Antibody Fv design against a bacterial polymerase nucleotidyl transferase domain-containing protein

Target (residues cited without a prefix): MSIMSDMFKKAVLQKLQEHREALRQVYGVQSLILFGSVARSTANPTSNVDLFVTFAEPATFDQYMNLKFHLEDLLQCSVDLVTKGAVRPHIMPKIEREGVHAA

Starting Fv (heavy chain H: and light chain L:, each numbered sequentially): VH: EVQLVESGGDLVKPGGSLKLSCAASGFTFSKYKMSWVRQTPDKRLEWVATISPSGLSTYYPDTVKGRFTISRDNAKNTLYLQMSSLKSEDTAMYYCTRTYQSFYVPVEAIDYWGQGTSVTVSS VL: NIMMTQSPSSLAVSAGEKVTMNCKSSQSLSKGLTGNNALAWYQQKPGQSPKLLIYWASTRHSGVPDRFTGSGSGTDFTLTISSVQTEDLAVYYCHQYYNTFRFTFGGGTKLEIK

The two are predicted to dock like this:
């Protein structure tokens, strides 16, 4: 695990946690789970940030896209924002085991 | 109908500057990620710049970073590319492009391309 | 950067024939959470801008005839035209959008009709 990759992971988590209340209040986020190379501390500055999102209520297209673009502006990275319906069924246990709660 | 119309392409000398514009219509411009893609004389396609819907995030490959600036004016539905320190390898047709958007499963492919504006950098 | 390699660089066939062209990426384009491959195919007819044909490696964009079929996964992808029409004269490009802020294109396959 490189020092730079671990620092990037911590920076992403800190930024998301600092904005937790806005994510809940403005965007309807119930939870965000960080996954993939950033969560494993193997990412570089050009890596996608993989986030699994649960909404408090079913999101509209606009709410989903507004959140995605907000997260990309906040993190200055490409964000793969994924909901439960888009996740391959056998990956859910891996998300639960290996994911990092970000908000 | 979605339309993307580029303008501002010209013949310029090496080291020169040029500003390209792209007028967008037929969709809610401020909700879309936009990019510039160029096609060189050998017909290769090369990504040049990407800008977020808000305009707050911009991205460039190393080949143009520091020389090109993508920007947008959402009130005017216009995308821009400011080019400086132009080199002969910047000679290309420059396309304004829109990122396809889909729900739940992100599709980041390009669904609309403008007609292009030609830039020639030559002594 | 993810390198994209297309083959062949050109081919010529008669109308009605089947055509297959290939695209290979230097790394997997499969998204881990969804399994979708971040690969698109574009058609550029002479004197025109590129047009989207296929996204997610195999999903046809709206209005694309069903003679165009995308397939493959991971690093190896194929565009097939089952019965080539004269209007299919074009250069075909593959494009990875694994990260839209850093996407790349294949070098293209030129299709000519005899």
């Amino acid at each position: 695990m490189s020092i730079m990759s671990d620092m990037f992971k911590k920076a992403v988590l800190q930024k998301l946690q600092e904005h937790r209340e806005a994510l809940r209040q403005v965007y309807g986020v119930q939870s965000l789970i960080l996954f993939g190379s950033v969560a494993r501390s193997t990412a570089n500055p050009t890596s996608n940030v993989d986030l699994f999102v649960t909404f408090a209520e079913p999101a509209t297209f606009d709410q989903y896209m507004n959140l995605k673009f907000h997260l990309e502006d906040l993190l200055q990275c490409s964000v793969d924002l994924v909901t439960k319906g888009a996740v391959r069924p056998h990956i859910m246990p891996k998300i639960e085991r290996e994911g990092v709660h970000a908000a | 109908e979605v339309q993307l119309v580029e303008s501002g392409g010209d013949l310029v000398k090496p080291g020169g500057s040029l500003k390209l514009s792209c007028a967008a219509s037929g969709f809610t411009f401020s909700k879309y990620k936009m990019s510039w893609v160029r096609q060189t004389p050998d017909k290769r396609l090369e990504w040049v710049a990407t800008i977020s819907p808000s305009g707050l995030s911009t991205y460039y490959p190393d080949t143009v970073k520091g020389r090109f600036t993508i920007s947008r004016d959402n009130a005017k539905n216009t995308l821009y590319l400011q080019m400086s320190s132009l080199k002969s390898e910047d000679t290309a047709m420059y396309y304004c492009t829109r990122t396809y958007q889909s729900f739940y499963v992100p599709v980041e492919a390009i669904d609309y391309w403008g007609q292009g504006t030609s830039v020639t950098v030559s002594s | 950067n993810i390198m994209m390699t297309q083959s062949p660089s050109s081919l010529a066939v008669s109308a009605g024939e089947k055509v297959t062209m290939n695209c290979k990426s230097s790394q997997s384009l499969s998204k881990g959470l969804t399994g979708n491959n971040a690969l698109a195919w574009y058609q550029q007819k002479p004197g025109q801008s590129p047009k989207l044909l296929i996204y997610w490696a195999s999903t046809r964009h709206s209005g694309v005839p069903d003679r165009f079929t995308g397939s493959g996964s991971g690093t190896d992808f194929t565009l097939t035209i089952s019965s080539v029409q004269t209007e299919d004269l074009a250069v075909y490009y593959c494009h990875q959008y694994y990260n839209t802020f850093r996407f790349t294109f294949g070098g293209g396959t030129k299709l000519e009709i005899k």

All structures and outcomes here are computed predictions, and none has been tested experimentally.

Candidate 1. With L:T100H in CDR-L3, predicted affinity fell relative to the starting design. L:Thr100 had only grazed Ser78, whereas histidine packed against it and hydrogen-bonded to Ser78 and Asp80. However, L:Asn99 lost its bond to the Thr46 backbone and H:Tyr59 lost contact with Gln76, so fitting the ring may have disturbed nearby contacts.

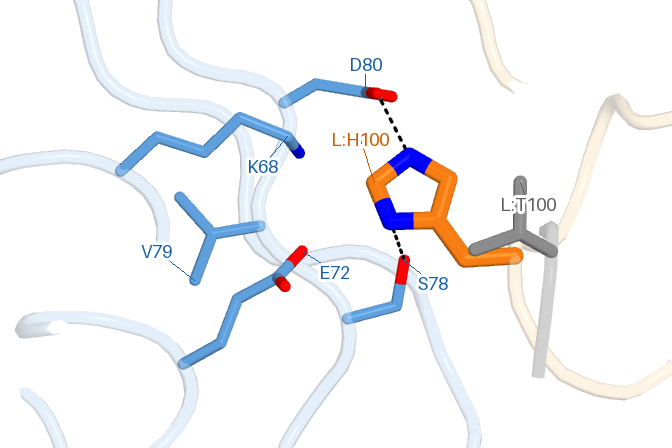
L:T100H near Ser78 and Asp80, with the old side chain in gray, the new one in orange and target residues in blue. Each close-up shows one of several predicted models, with close polar atoms joined by dashes; the text counts only contacts that most of the models share.

Candidate 2. H:S102I in CDR-H3 sent computed binding sharply down. H:Ser102 had sat at the edge of Phe61, Tyr64 and Met65, and the variant could not be placed reliably on the target. Despite the hydrophobic surroundings, there may be too little room for a branched side chain.

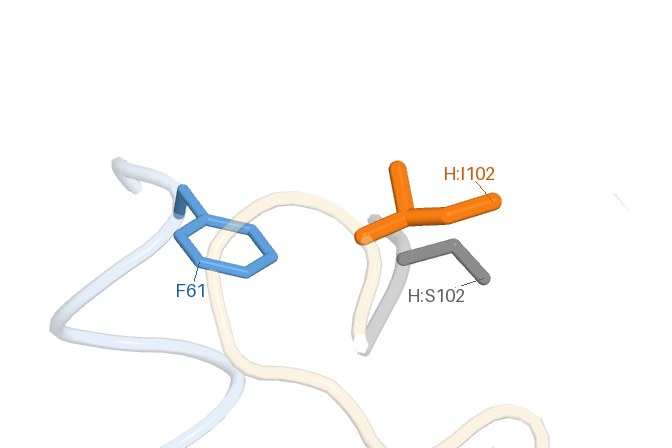
H:S102I beside Phe61, with the variant laid onto the earlier pose.

Candidate 3. H:P53D in CDR-H2 was far inferior by the score. H:Pro53 had rested against Phe69, and with aspartate no dependable binding mode emerged. A carboxylate is probably a poor partner for that aromatic ring, especially near the acidic Asp73.

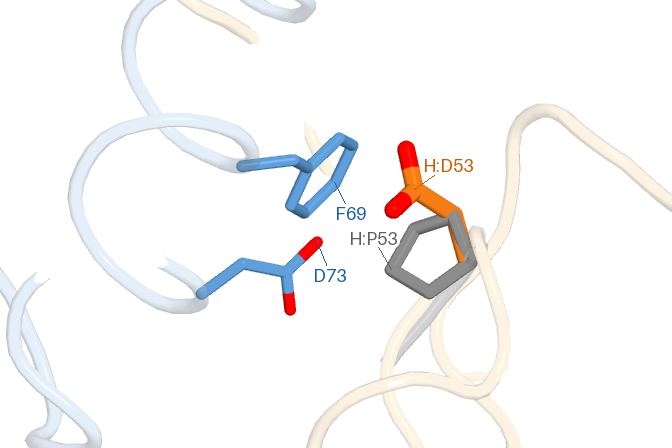
H:P53D near Phe69 and Asp73, superimposed on the earlier pose.

Candidate 4. H:V105L in CDR-H3 left predicted affinity about level. Valine had packed against Ala86, while the longer leucine only brushed it, suggesting that close packing here mattered little. The starting design remained the best so far.

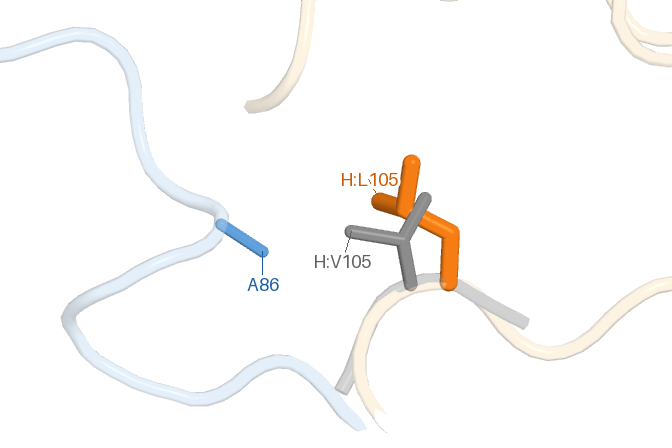
H:V105L next to Ala86.

Candidate 5. L:T100S raised predicted affinity and became the best design so far. Where threonine had hardly reached Ser78, serine hydrogen-bonded to Glu72 and Ser78 and also bound Ser78 through its backbone, although L:Thr34 lost contact with Val82. Taken with the histidine result, this suggests that the site suits a small polar residue that can settle close to the target.

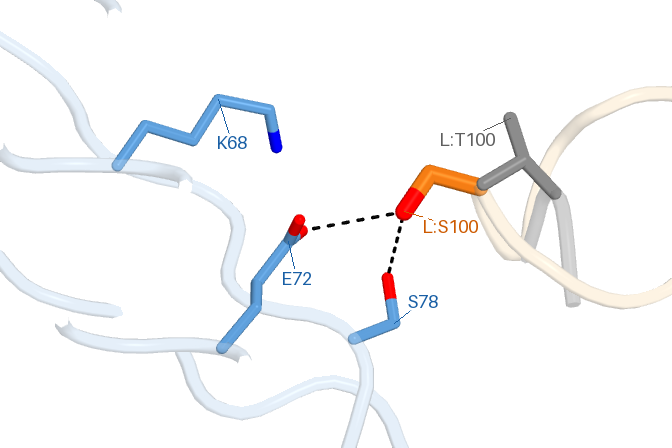
L:T100S with Lys68, Glu72 and Ser78.

Candidate 6. Computed binding went down steeply with H:K33H/S57I/Y104L, which changed all three heavy-chain CDRs. H:Lys33 had formed a salt bridge with Glu72, H:Ser57 had hydrogen-bonded to Asp73 and Gln76, and H:Tyr104 had scarcely met Ala86. The variant's placement was uncertain. Removing a positive charge and a hydroxyl from an acidic patch is a plausible cause, but no single substitution can be blamed.

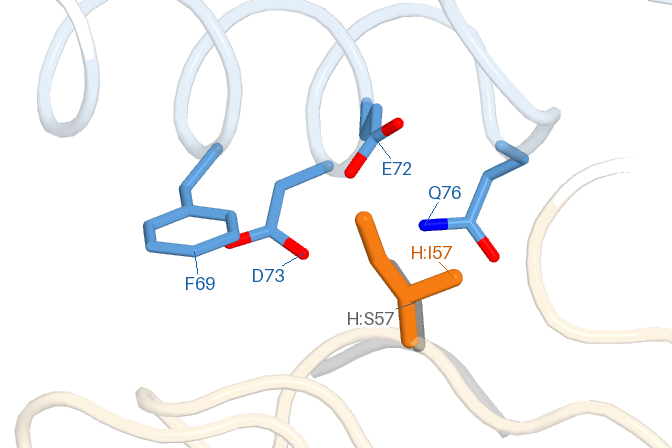
H:S57I near Glu72, Asp73 and Gln76, overlaid on the earlier pose.

Candidate 7. H:L56I in CDR-H2 made no real difference to the score and was not kept. Isoleucine lay against Asp73 as leucine had, and the loss of contact between H:Gln101 and Met65 had no evident cost.

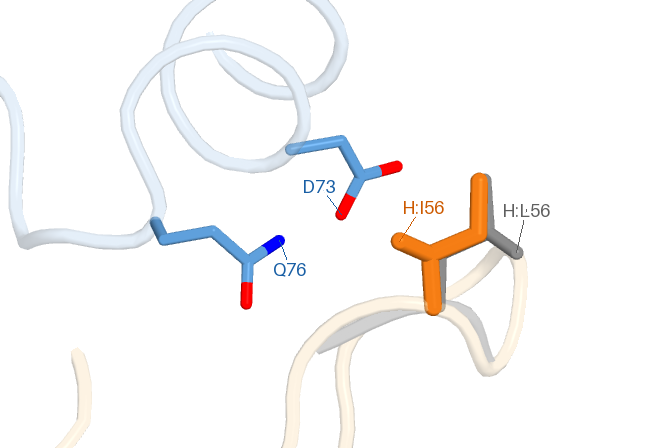
H:L56I beside Asp73 and Gln76.

Candidate 8. Predicted affinity fell with H:S54T in CDR-H2. Both serine and threonine hydrogen-bonded to Asp73, so the contacts do not explain the decline.

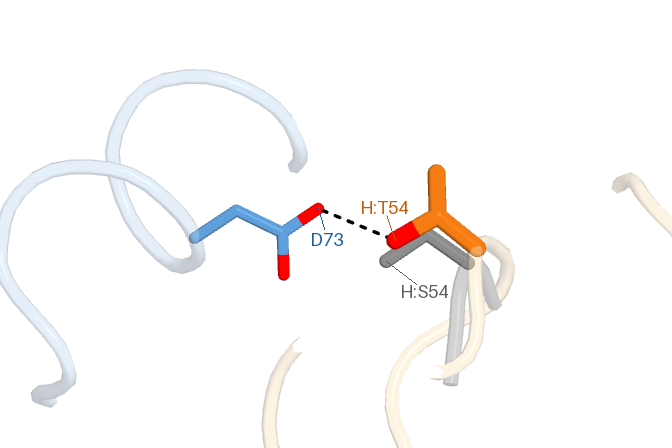
H:S54T facing Asp73.

Candidate 9. H:Y104G in CDR-H3 was superior by the score and joined L:T100S in the best design so far. The tyrosine had made only a marginal contact with Ala86, whereas glycine formed a backbone-to-backbone hydrogen bond with Thr83. Around it, H:Phe103 gained Ala59, H:Pro106 moved from Tyr64 to Asp80, and L:Arg102 packed against Thr46. H:Gln101 left Phe69 and L:Asn99 lost a bond to Asn48. Glycine's small size and flexibility probably let the loop's main chain approach the target.

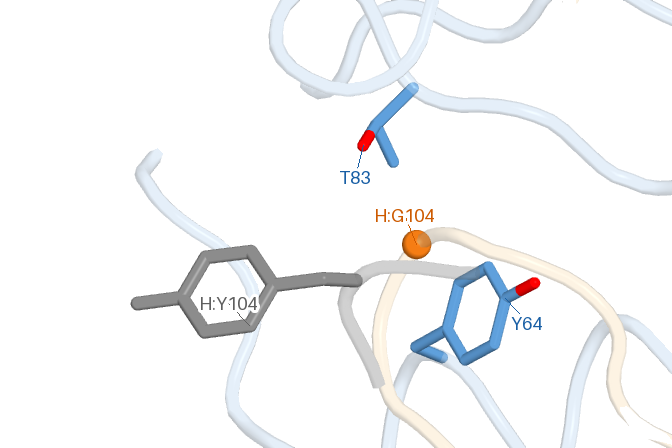
H:Y104G near Tyr64 and Thr83, with the old binder laid onto the new pose.

Candidate 10. H:F103P, one position earlier, caused a large fall in predicted affinity. Phenylalanine had covered Ala59, Thr60, Phe61 and Tyr64, but proline reached only Phe61. H:Gln101 regained Phe69, while H:Gly104 lost its backbone bond to Thr83. Proline likely both uncovered the patch and constrained the loop.

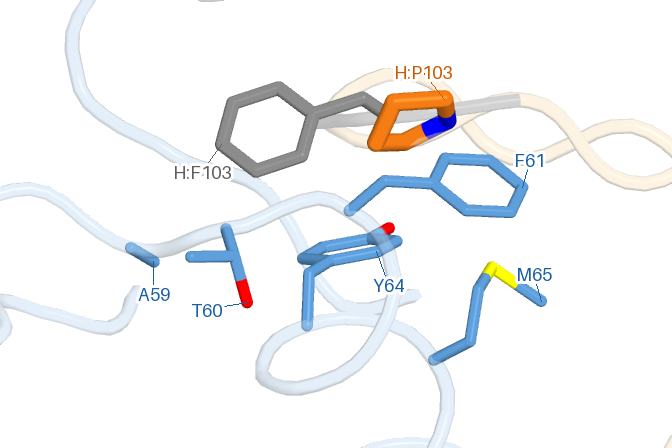
H:F103P against Ala59, Thr60, Phe61 and Tyr64.

Candidate 11. Computed binding held steady with H:S52T in CDR-H2. Threonine preserved the hydrogen bond to Asp73, and its extra methyl group seemed to be tolerated here, unlike at H:Ser54. Serine was retained.

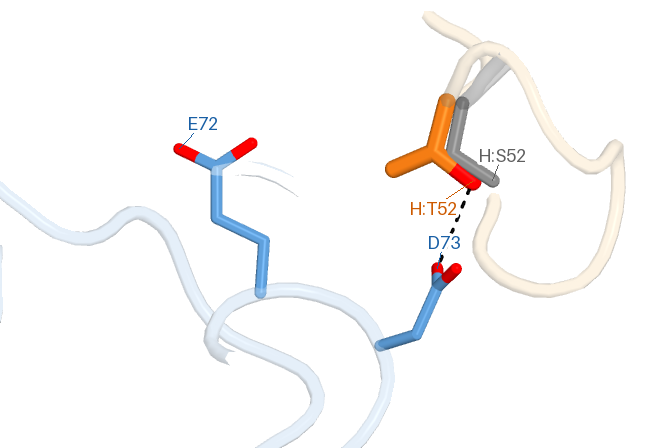
H:S52T near Glu72 and Asp73.

Candidate 12. H:K33I combined with L:L33R/Y98L was far inferior by the score, and the model found no trustworthy arrangement for the complex. H:Lys33 had paired with Glu72 and packed on Phe69, while L:Tyr98 had bonded to Asn48 through its backbone. In CDR-L1, L:Leu33 had nestled against Phe35, Val82 and Ile95, with a backbone bond to Arg88. Losing the salt bridge or putting a charge into that hydrophobic cluster could each be costly, but their effects were not separated.

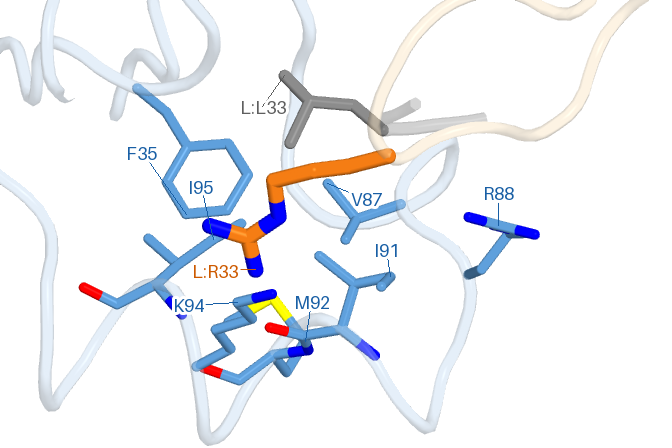
L:L33R near Phe35, Arg88 and Ile95, superimposed on the earlier pose.

Candidate 13. H:L56I, now in a design carrying H:Gly104, again left predicted affinity essentially unchanged and was not adopted. Both isomers packed against Asp73, so the position appeared indifferent to where the side chain branched.

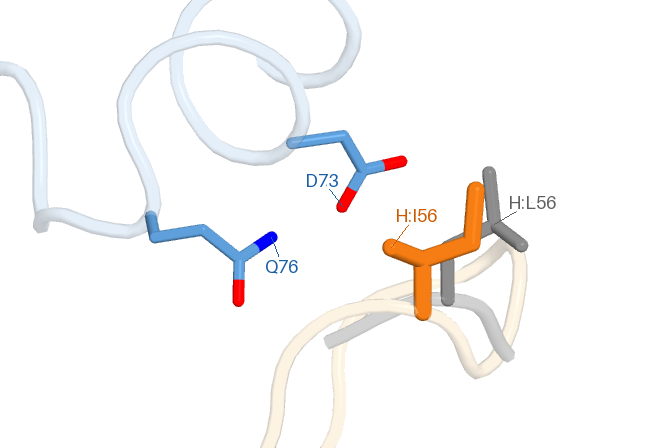
H:L56I with Asp73 and Gln76.

Candidate 14. With H:P53F, computed binding dropped heavily. Proline's contact with Phe69 gave way to a complex that could not be modelled with confidence. Since both a charged and an aromatic replacement fared badly, proline's compact shape or its restraint of CDR-H2 probably mattered more than hydrophobicity alone.

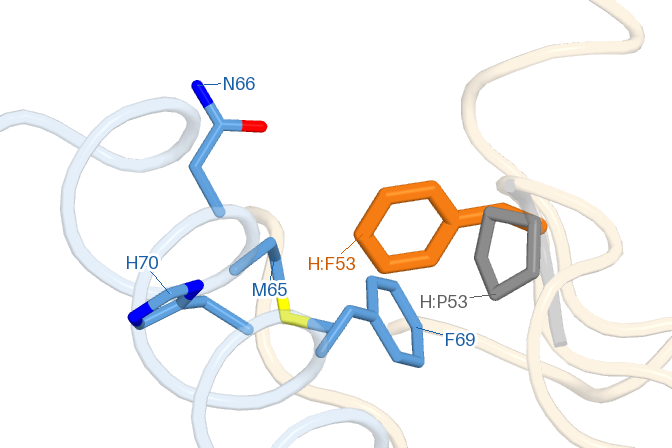
H:P53F near Met65, Phe69 and His70, overlaid on the earlier pose.

Candidate 15. H:F103Y scored about the same as the best design so far and was not carried forward. Tyrosine kept the packing on Ala59, Thr60, Phe61 and Tyr64 and added a hydrogen bond to the Ala59 backbone. The ring seems to do the work, with the new bond perhaps only repaying the cost of taking a hydroxyl out of water.

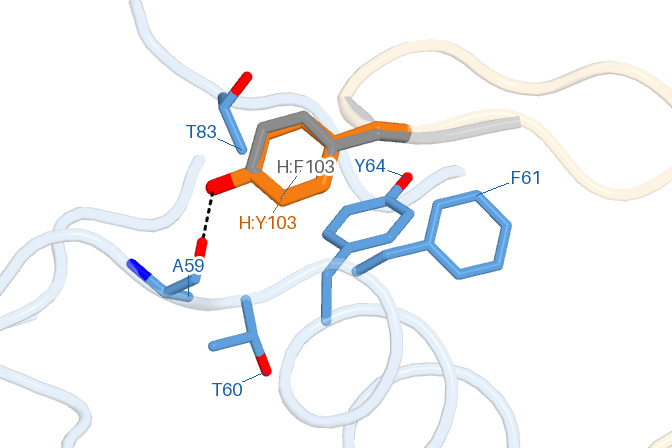
H:F103Y with Ala59, Thr60, Phe61 and Tyr64.

Candidate 16. Predicted affinity rose with H:L56I plus L:G32S/F101L, and all three entered the best design so far. H:Ile56 kept the contact with Asp73. In CDR-L1, L:Gly32 had just skimmed Ile91, whereas serine made a backbone hydrogen bond to Arg88. In CDR-L3, L:Leu101 retained phenylalanine's packing on Cys77 and Ser78 and also reached Thr46. The gain came despite H:Glu108 now lying near the like-charged Asp80. Because H:L56I alone had been neutral, the light-chain pair probably accounted for it, though neither member was tried separately.

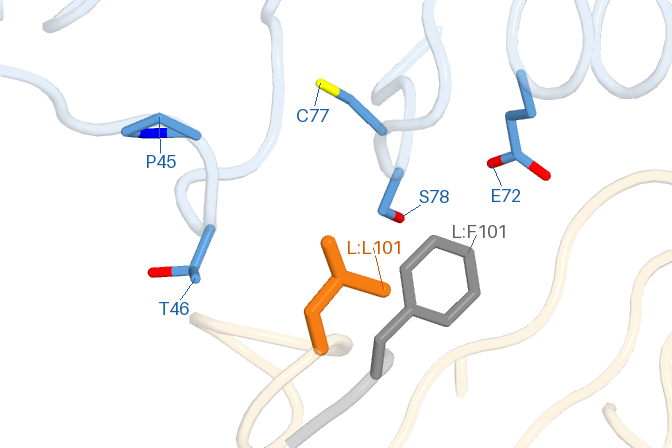
L:F101L near Thr46, Cys77 and Ser78.

Candidate 17. H:G104E lowered predicted affinity greatly. Glutamate packed against Thr83 but lacked glycine's backbone hydrogen bonds to it, and H:Phe103 lost Ala59. As with the original tyrosine, a sizeable side chain apparently kept the main chain from bonding to Thr83.

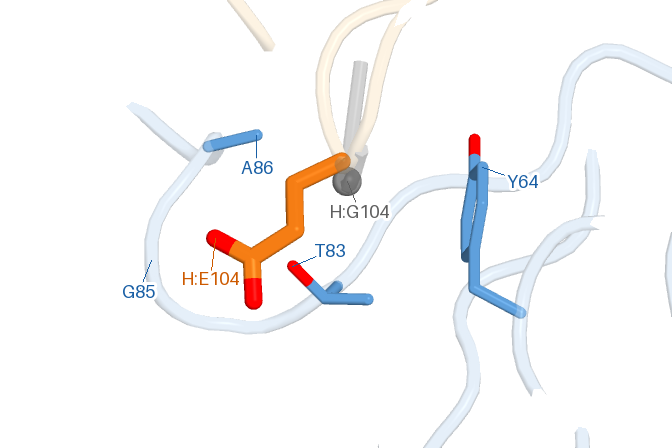
H:G104E near Tyr64, Thr83 and Ala86.

Candidate 18. Computed binding went down with H:Q101L in CDR-H3. Leucine kept glutamine's contacts with Phe61 and Met65 and added Phe69, but L:Ser100 lost both its side-chain and backbone bonds to Asn48. The extra hydrophobic contact may have shifted the Fv at the expense of the light chain's polar contacts.

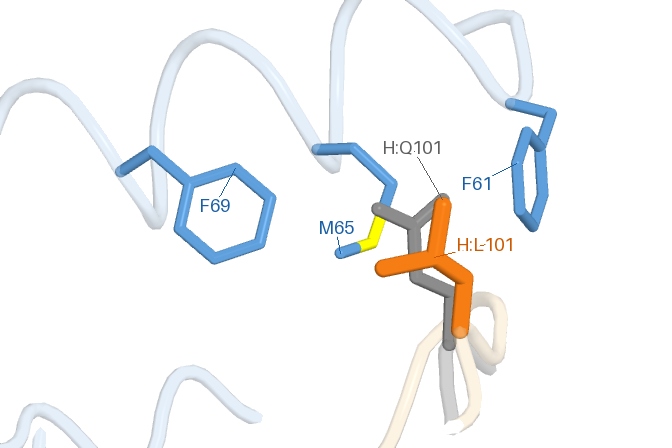
H:Q101L against Phe61, Met65 and Phe69.

Candidate 16 was the best overall, carrying H:L56I/Y104G and L:G32S/T100S/F101L. It was far superior to the starting design by the score, and its interface was predicted with confidence.

Final Fv: VH: EVQLVESGGDLVKPGGSLKLSCAASGFTFSKYKMSWVRQTPDKRLEWVATISPSGISTYYPDTVKGRFTISRDNAKNTLYLQMSSLKSEDTAMYYCTRTYQSFGVPVEAIDYWGQGTSVTVSS VL: NIMMTQSPSSLAVSAGEKVTMNCKSSQSLSKSLTGNNALAWYQQKPGQSPKLLIYWASTRHSGVPDRFTGSGSGTDFTLTISSVQTEDLAVYYCHQYYNSLRFTFGGGTKLEIK

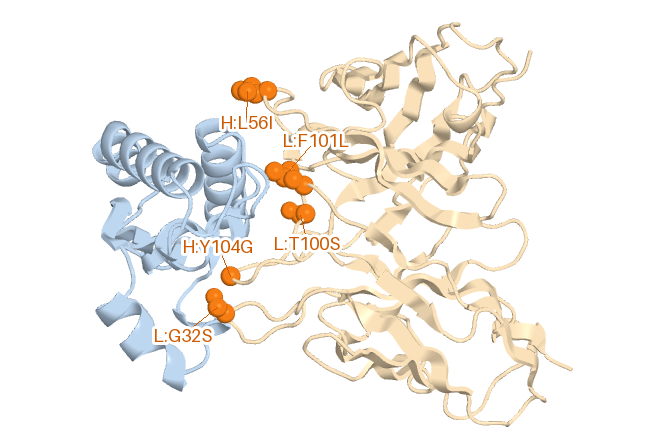
The final complex, with the target in pale blue, the binder in pale orange and side chains that differ from the start as orange spheres.

On this target, the predictions favored an aromatic ring at H:103, either phenylalanine or tyrosine, spread over Ala59, Thr60, Phe61 and Tyr64. They favored small residues on both sides of it: serine at H:102 and glycine at H:104, whose backbone bonded to Thr83. Glutamine was preferred to leucine at H:101.

Along the helical face bearing Phe69, Glu72 and Asp73, the favored arrangement had proline at H:53 against Phe69 and hydroxyls at H:52, H:54 and H:57 bonding to Asp73. Threonine was tolerated at H:52 but not favored at H:54. H:Lys33 paired with Glu72, though it and H:Ser57 were only changed in combination with other residues. The salt bridges from H:Lys31 to Asp62, H:Glu108 to Lys68 and L:Lys31 to Asp80 were present at both start and finish but were never probed.

In the light chain, the predictions favored a small serine at L:100, which bonded to Ser78 and Asn48 in the final model. The best design also had L:Leu33 against Phe35, Val82 and Ile95, with L:Ser32 bonding through its backbone to Arg88 and L:Leu101 covering Thr46, Cys77 and Ser78, although the individual contributions of these three remain unknown.

The predictions argued against replacing H:Pro53, adding bulk at H:102, H:104 or L:100, and putting proline at H:103. Additional contacts by a new side chain did not help when hydrogen bonds elsewhere were lost.